The target is an aminoglycoside N(3)-acetyltransferase from Bacteroides, a member of an enzyme family that acetylates aminoglycoside antibiotics. The site lies mainly on helices near its C-terminus, where leucine, isoleucine and aromatic side chains sit alongside lysine and arginine.

Target sequence: MITFDSLRNDLKMLGVSSGDLLFLRISYKAIGRVEGGPKTFVDALLDVVGKEGTIVVTAFPSRYSSFMRFFYKYNLSNKLISKTGAISNIVLSNPNVSVSAHPTLPFAVIGAKAQELIEHKDNDSFSNYDILKKMLSMNGKCLRIGGEPFDGTTHIALTDFLKKMGYYQVRESSGRYYYNSKNKKIWYDKLPSLFCPQGFFNFYQKKLKDSIIVSSGYVGEGEAVITDMSTSYKIEKEQLFKNSYALFCDDPDCIWCRVSYSYSDLSYFNYINIQLKQLFKKRSKKALKNIYKVLLLIFFGKKCQ

Starting minibinder, 65 residues: MDDKEFKKFVKELEKAFEIAKENGLPKHGPKFLLAMKLEFEDDNDFSDEQIIKRLKLMIKFMSEL

Predicted starting complex, target first:
């Protein structure tokens, strides 16, 4: 059984310090069997960062079907339950939590910097991942335990690159209504661009990890790293401007890389023809799904940056 | 569906996309958009039968008009 004290010591040995500002990417399952469950881990982390420290997690809610989104009230029909893991839900249940106002991409924050990070004036527009963007100027770090690497800075760097080049990604719309602080019903339909997980993992291994890892070790049974967010952002941005395809994978079936960007290497029709040839050779659930997904882009897609 | 029927379906799908490539997509009103939303969920966990049904509906709308 992994204890509070052993977790606290593991975090300190990893290099988590009093006053740290941490974006958390944590697989609780990777940590192992913890006495008291994921709450014990969150309590240990809060103890190590102390009263001057701050922790940040994603708190993205569940999606509704496209049709039902027109009939459900986001704030009333949707208890805020994060789809991003057990740790996020523990943070959300903490009595000291602050949650950002973003209608579809809320973040949960505990700590000294919480009010500064979640600040949003009623007449301001929403920017995706703006919490993480603020962390870049505040010496923010990412604590990752287990799982595949994900770095919210990648999305920020990608957005900046797309805007500078006049590029875009086409994504299926998943907008929804929300109610603002004055109970006014507002439609929100501004989606962030996505990078390919396989493409990002290859990029991370080849270009990022040696330059952004501040420390590595174990937390419980979980392999853990601390990465520097501003360094990651700078390298990601530089590499994207040097090579527009830096985040693309080699999978010929990847819709994100092959067709969804304005500078992708296949047109919708060329991609569909490739999938049809595979269906003609044999019945392939993958090829059927890929054709269906491209149809969703054709009929419901919107340009995103 | 057997292999013969499936290959016929794939040929129909190919023809519908070639027509759309040459002529553009057919203009459709709110009835078409509602029908597509009712059949096309955000959920990507559809069975093969559900995907084929939706593609057959798509062929109809892309080929008619």
């Amino acid at each position: 059984m992994i204890t509070f004290d052993s977790l606290r010591n593991d975090l300190k040995m990893l290099g988590v310090s009093s006053g740290d500002l941490l974006f958390l990417r944590i697989s609780y399952k990777a940590i192992g069997r913890v006495e008291g469950g994921p709450k014990t881990f969150v309590d240990a982390l809060l103890d190590v960062v102390g009263k001057e420290g701050t922790i940040v997690v994603t708190a993205f809610p569940s999606r509704y079907s496209s049709f039902m989104r027109f009939f459900y009230k986001y704030n009333l029909s949707n208890k805020l339950i994060s789809k991003t893991g057990a740790i996020s839900n523990i943070v959300l249940s903490n009595p000291n939590v602050s949650v950002s106002a973003h209608p579809t991409l809320p973040f949960a924050v505990i700590g000294a910097k919480a009010q500064e990070l979640i600040e949003h004036k009623d007449n301001d527009s929403f920017s995706n991942y703006d919490i993480l963007k603020k962390m870049l100027s505040m010496n923010g770090k990412c604590l990752r335990i287990g799982g595949e690497p994900f770095d919210g800075t990648t999305h920020i760097a990608l957005t900046d690159f797309l805007k500078k080049m006049g590029y875009y990604q086409v994504r299926e719309s998943s907008g929804r209504y929300y109610y603002n602080s004055k109970n006014k019903k507002i439609w929100y339909d501004k989606l962030p661009s996505l990078f390919c997980p396989q493409g990002f993992f290859n990029f991370y291994q080849k270009k990022l990890k040696d330059s952004i890892i501040v420390s590595s070790g174990y937390v419980g049974e979980g392999e853990a790293v601390i990465t520097d967010m501003s360094t990651s952002y700078k390298i990601e941005k530089e590499q994207l401007f040097k090579n527009s395809y830096a985040l693309f994978c080699d999978d010929p079936d990847c819709i994100w890389c092959r067709v969804s960007y304005s500078y992708s290497d296949l047109s919708y029709f060329n991609y569909i023809n490739i999938q049809l040839k595979q269906l003609f050779k044999k019945r392939s659930k993958k090829a059927l799904k890929n054709i269906y997904k491209v149809l969703l882009l054709i009929f419901f897609g919107k340009k995103c940056q | 569906m057997d292999d013969k029927e499936f290959k016929k379906f794939v040929k129909e799908l190919e023809k519908a996309f070639e027509i759309a490539k040459e002529n553009g997509l057919p203009k459709h009103g709110p009835k078409f958009l509602l029908a597509m939303k009712l059949e096309f969920e955000d959920d990507n966990d559809f069975s093969d039968e559900q995907i084929i049904k939706r593609l057959k509906l798509m062929i109809k709308f892309m080929s008619e008009l």

The binder has two helices joined by a long loop. Helix 1 lies along the target's Phe269, Leu276 and Phe280, helix 2 meets its Leu288 and Tyr292, and the loop reaches its Phe299 and Phe300. All structures and binding outcomes here are computed, and none has been measured. Each step changes the incumbent, the best binder so far.

## Step 1: Positions 21, 36 and 44

How does binding respond to changing lysine 21 to glutamate, methionine 36 to proline and asparagine 44 to aspartate?

Result: Predicted binding improves, and this variant becomes the incumbent. The binder shifts, with Pro36 in its loop touching the target's Leu296 as well as Phe300, and its Pro30 and Lys31 reaching the target's Phe299. Glu21 keeps its predecessor's contact, and Asp44 stays peripheral. Proline may steady the loop, but no change is tested alone.

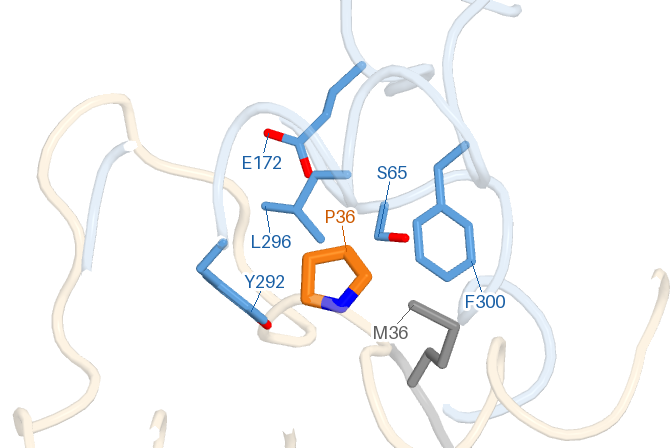
Methionine 36 (gray, old binder overlaid on the new pose) to proline (orange), with the target's Tyr292, Leu296 and Phe300 in blue. Throughout, dashed lines are the polar contacts of just the one model drawn; the text goes by what most predictions agree on, which may be fewer bonds.

## Step 2: Positions 6, 13, 25 and 30

Does changing phenylalanine 6 to histidine, leucine 13 to tyrosine, leucine 25 to histidine and proline 30 to leucine strengthen binding?

Result: No, predicted binding gets far weaker, with no reliable placement on the target. The binder's Phe6, Leu13 and Leu25 normally cover the target's Leu279, Leu276 and Ile298, respectively. More polar replacements plausibly suit these oily surfaces poorly.

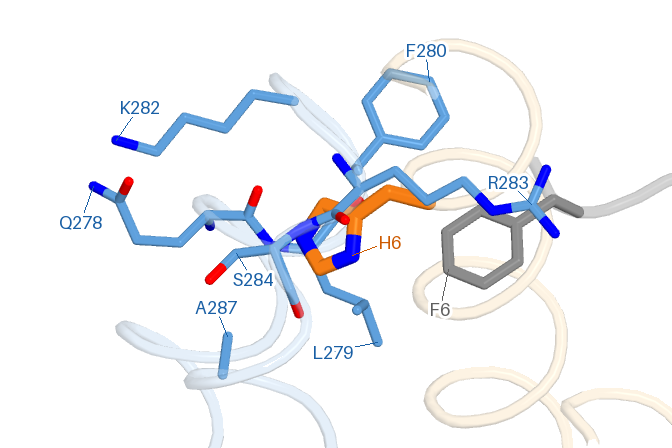
Phenylalanine 6 to histidine, overlaid on the earlier pose beside the target's Leu279, Phe280 and Arg283.

## Step 3: Positions 20, 35 and 54

Does changing alanine 20 to aspartate, alanine 35 to phenylalanine and arginine 54 to alanine reduce affinity?

Result: Yes, expected affinity drops sharply, and the binder's position becomes uncertain. In the incumbent, Ala20 rests against the target's Phe269 and Ala35 against its Phe67. Burying a charge or inserting a bulky ring could each be costly.

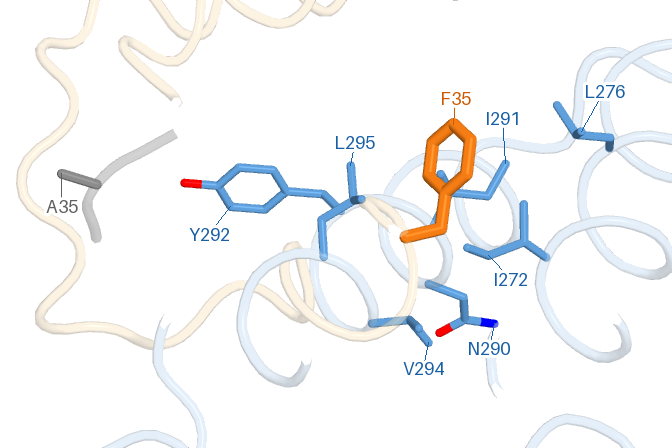
Alanine 35 to phenylalanine, overlaid on the earlier pose with the target's Ile291, Tyr292 and Leu295.

## Step 4: Position 34

What does changing leucine 34 to valine do to binding?

Result: It erodes predicted binding. Leu34 in the binder's loop nestles against the target's Tyr292, Leu295 and Phe299, with a backbone hydrogen bond to Tyr292. Valine holds no lasting contact, and the binder shifts. Its shorter, beta-branched side chain may lack the reach or favor another loop shape.

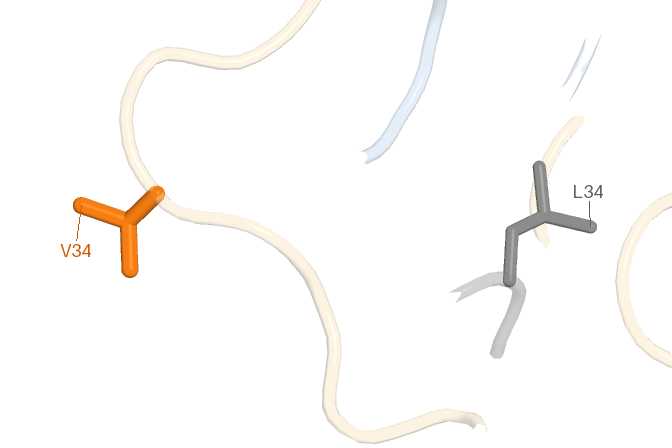
Leucine 34 to valine, with the old binder overlaid on the new pose and no target residue near enough to draw.

## Step 5: Positions 6, 40, 48 and 58

Is binding stronger after changing phenylalanine 6 to arginine, phenylalanine 40 to leucine, aspartate 48 to glutamate and methionine 58 to arginine?

Result: No, modelled binding is much weaker, and no dependable complex emerges. Arginines replace side chains that cover the target's Leu279 and Leu295, probably a poor setting for charge. Losing the Phe40 ring beside the target's Arg63 and Glu172 may also matter.

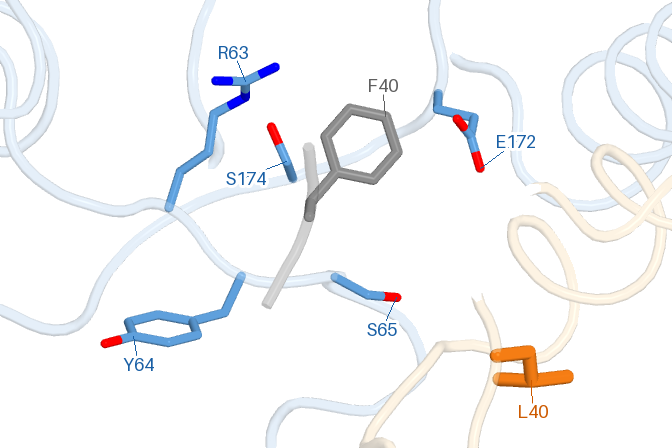
Phenylalanine 40 to leucine, overlaid on the earlier pose near the target's Arg63, Glu172 and Ser174.

## Step 6: Position 38

Does changing leucine 38 to alanine lower affinity?

Result: No, predicted affinity is about the same, and the incumbent stays. This loop residue trades the target's Met68 for Tyr64 while keeping its contact with Tyr72 and its backbone hydrogen bond to Ser65. That bond needs no large side chain, which may explain the tolerance.

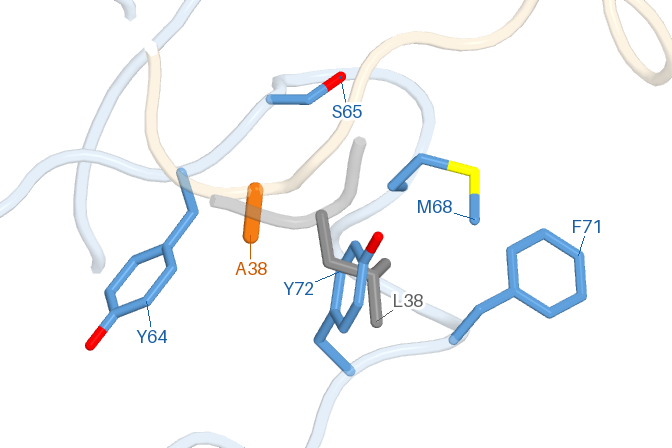
Leucine 38 to alanine beside the target's Tyr64, Ser65, Met68 and Tyr72.

## Step 7: Positions 10, 14, 44 and 52

How is binding affected by changing valine 10 to alanine, glutamate 14 to glutamine, aspartate 44 to phenylalanine and isoleucine 52 to valine?

Result: Computed binding declines. Ala10 loses the target's Leu279, Val52 only grazes its Leu288, and the loop's hydrogen bond to the target's Ser65 disappears. Gln14 and Phe44 gain the target's Phe280 and Leu296, respectively, apparently too little to compensate.

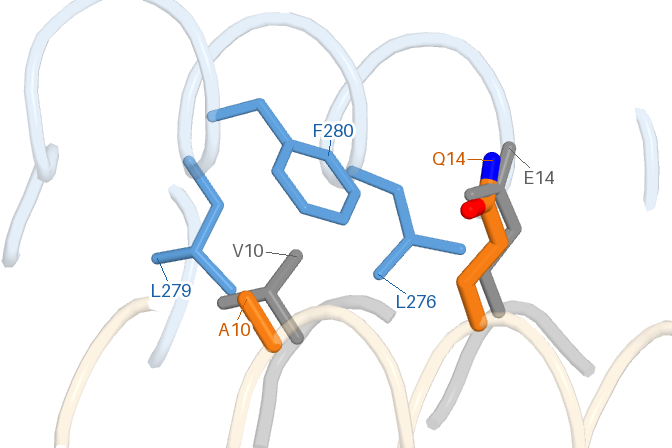
Valine 10 to alanine and glutamate 14 to glutamine, with the target's Leu276, Leu279 and Phe280.

## Step 8: Position 17

Does changing phenylalanine 17 to tryptophan strengthen binding?

Result: No, predicted binding stays about level, so the change is not kept. Both rings extend from helix 1 to the target's Phe269, Ile272 and Leu295, but tryptophan exchanges the target's Ile291 for Ile298 as the binder shifts. Gains and losses seem to cancel.

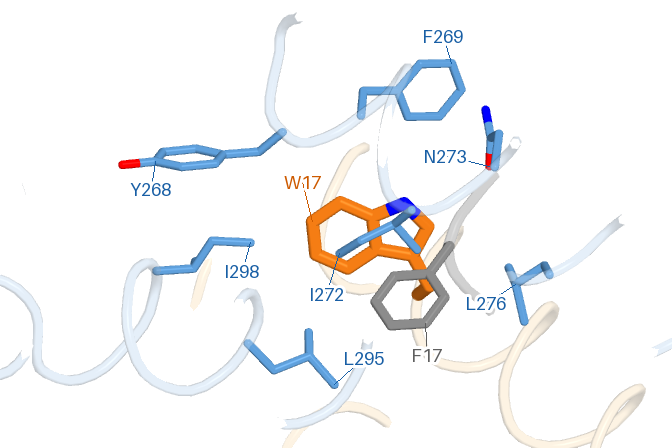
Phenylalanine 17 to tryptophan among the target's Phe269, Ile272, Leu295 and Ile298.

## Step 9: Positions 30, 36, 38 and 40

Does affinity fall on changing proline 30 to glutamate, proline 36 to isoleucine, leucine 38 to phenylalanine and phenylalanine 40 to asparagine?

Result: Yes, expected affinity falls. The prolines' contacts with the target's Leu296, Phe299 and Phe300 vanish, as do backbone hydrogen bonds to its Arg63, Ser65 and Tyr292. Removing both prolines may loosen the loop, though the other changes could contribute.

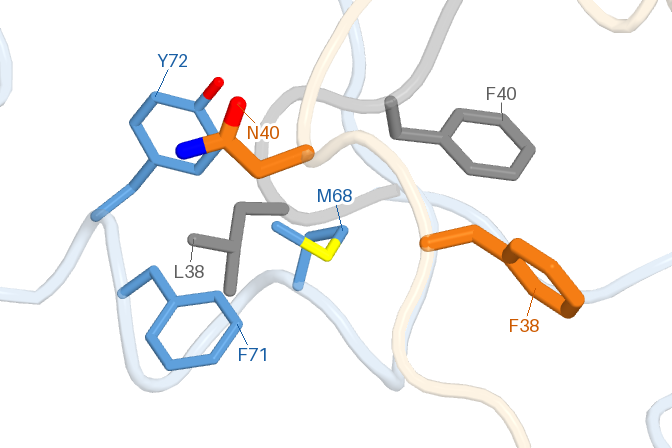
Phenylalanine 40 to asparagine and leucine 38 to phenylalanine, with the old binder overlaid on the new pose near the target's Met68, Phe71 and Tyr72.

## Step 10: Positions 17, 38, 44 and 55

What happens to binding on changing phenylalanine 17 to tyrosine, leucine 38 to methionine, aspartate 44 to leucine and leucine 55 to isoleucine?

Result: Predicted binding deteriorates badly, leaving no trustworthy pose. Tyrosine could bury a hydroxyl among the target's Ile272, Ile291 and Leu295, but the contacts cannot identify the cause.

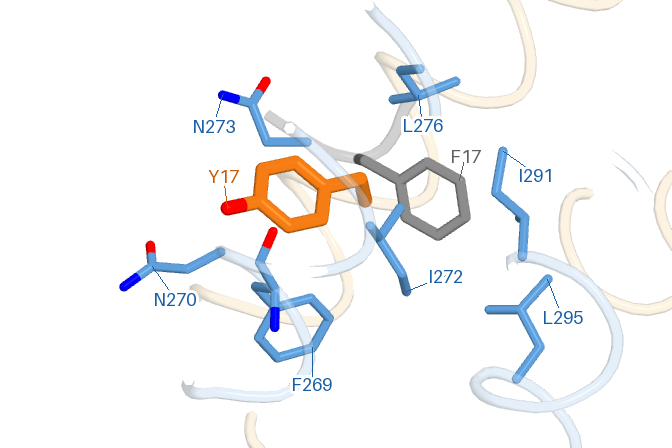
Phenylalanine 17 to tyrosine, with the target's Phe269, Ile272, Ile291 and Leu295.

## Step 11: Positions 32, 48 and 52

Does changing phenylalanine 32 to tyrosine, aspartate 48 to glutamate and isoleucine 52 to aspartate tighten binding?

Result: No, computed binding is far weaker, and the binder cannot be placed with confidence. Ile52 on helix 2 normally leans on the target's Leu288, so a charge there is a likely suspect, though it is not tested separately.

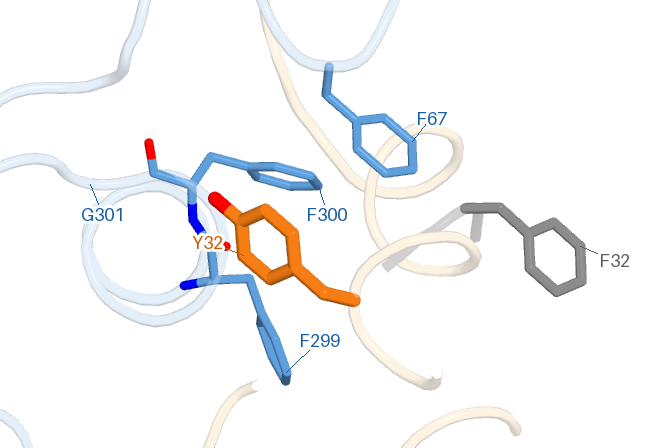
Phenylalanine 32 to tyrosine, overlaid on the earlier pose near the target's Phe67, Phe299 and Phe300.

## Step 12: Position 39

Does changing glutamate 39 to histidine reduce affinity?

Result: No, it raises predicted affinity and is carried forward. Histidine stays against the target's Tyr64 but gives up glutamate's hydrogen bond to the target's Ser62. Elsewhere in the loop, Leu33 takes over Leu34's backbone hydrogen bond to the target's Tyr292 and settles against that ring and Phe300. The benefit may therefore be indirect.

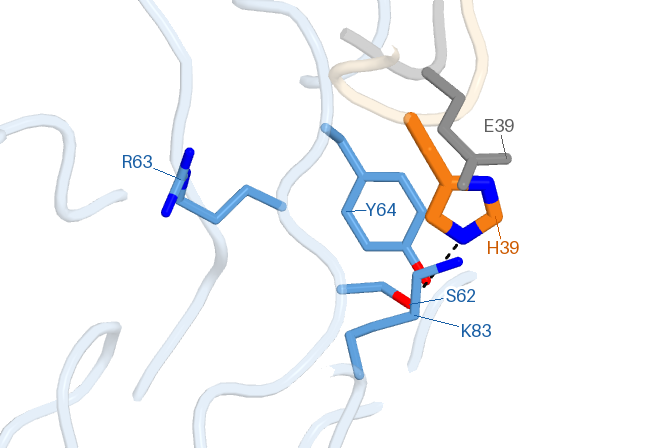
Glutamate 39 to histidine beside the target's Ser62, Arg63 and Tyr64.

## Step 13: Positions 13, 33 and 34

How does changing leucine 13 to tyrosine, leucine 33 to glutamine and leucine 34 to tryptophan alter binding?

Result: It severely erodes modelled binding, and no convincing pose remains. The two loop leucines between them cover the target's Phe67, Tyr292, Phe299 and Phe300, where glutamine may be too polar and tryptophan too large. Tyrosine at binder position 13 also features in step 2, again alongside other changes.

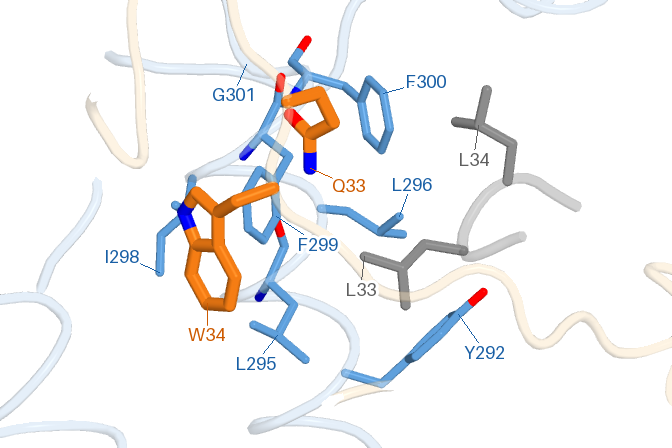
Leucine 33 to glutamine and leucine 34 to tryptophan, overlaid on the earlier pose with the target's Tyr292, Phe299 and Phe300.

## Step 14: Positions 17, 20, 35 and 42

Does changing phenylalanine 17 to valine, alanine 20 to leucine, alanine 35 to lysine and aspartate 42 to proline strengthen binding?

Result: Yes, predicted binding strengthens, giving a new incumbent. Val17 keeps the target's Phe269 and Ile272 but releases Ile291 and Leu295. One helical turn along, Leu20 extends beyond the target's Phe269 to Ile298 and Phe299. The binder shifts, bringing its Leu13 onto the target's Ile291 and its Leu55 onto the target's Leu288 and Tyr292. Lys35 and Pro42 make no persistent contact, so redistributed bulk on helix 1 is a plausible, unproven explanation.

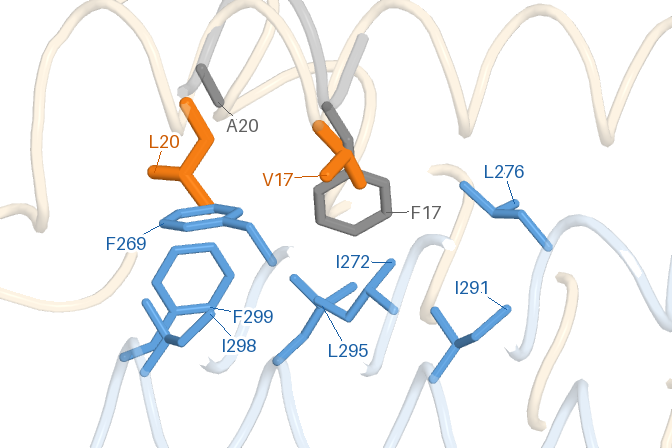
Phenylalanine 17 to valine and alanine 20 to leucine, with the target's Phe269, Ile272, Ile298 and Phe299.

## Step 15: Position 38

Does changing leucine 38 to lysine cost affinity?

Result: No, expected affinity is essentially unchanged, and the incumbent stands. By now the binder's Leu38 only brushes the target's Tyr292. Lysine finds no stable partner, so its charge can probably stay in water.

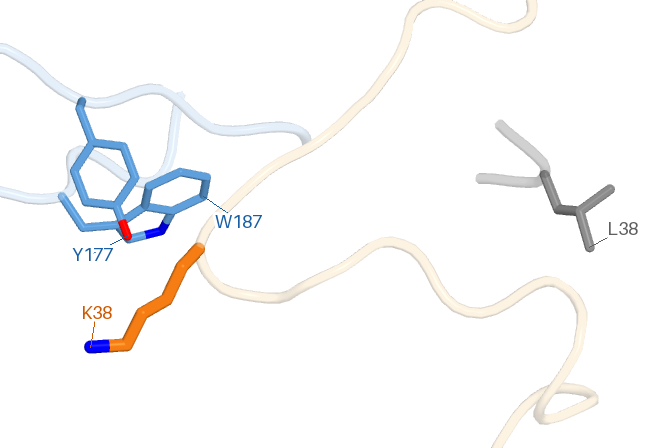
Leucine 38 to lysine, with the old binder overlaid on the new pose and the target's Tyr177 and Trp187 drawn.

## What this target wants

The best design comes from step 14 and also carries the changes from steps 1 and 12. It has a confidently modelled interface and is predicted to bind far better than the starting binder.

Final sequence: MDDKEFKKFVKELEKAVEILEENGLPKHGPKFLLKPKLHFEPDDDFSDEQIIKRLKLMIKFMSEL

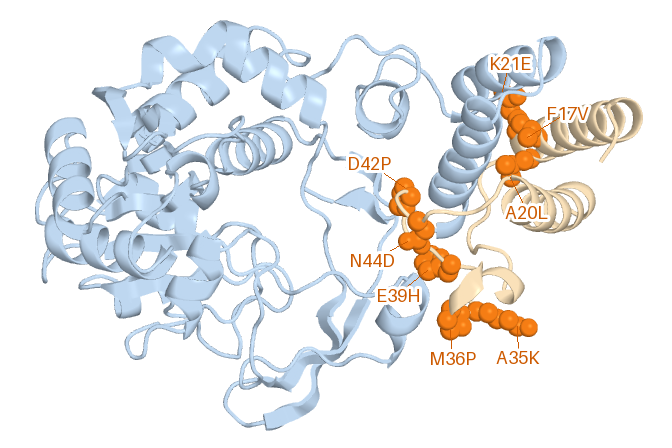
The final complex, with the target pale blue, the binder pale orange and side chains that differ from the start as orange spheres.

The predictions favor broad hydrophobic coverage of the target's helices. On binder helix 1, Phe6, Val10 and Leu13 cover the target's Leu276, Leu279 and Phe280, while Val17 and Leu20 meet its Phe269. Position 17 need not be aromatic in that design. On helix 2, Ile51, Ile52, Leu55 and Met58 supply nonpolar surface for the target's Leu288 and Tyr292. At the edges, the binder's acidic Asp3 and Asp45 form salt bridges with the target's Arg283 and Lys289.

In the binder's loop, single changes favor leucine over valine at 34 and histidine over glutamate at 39, while 38 tolerates alanine or lysine. Combined changes suggest, less firmly, keeping Leu33 and the prolines at 30 and 36. They also argue against shrinking the side chains at 10 and 52, or putting polar or charged groups at binder positions 6, 13, 20, 25, 52 and 58, which face hydrophobic parts of the target.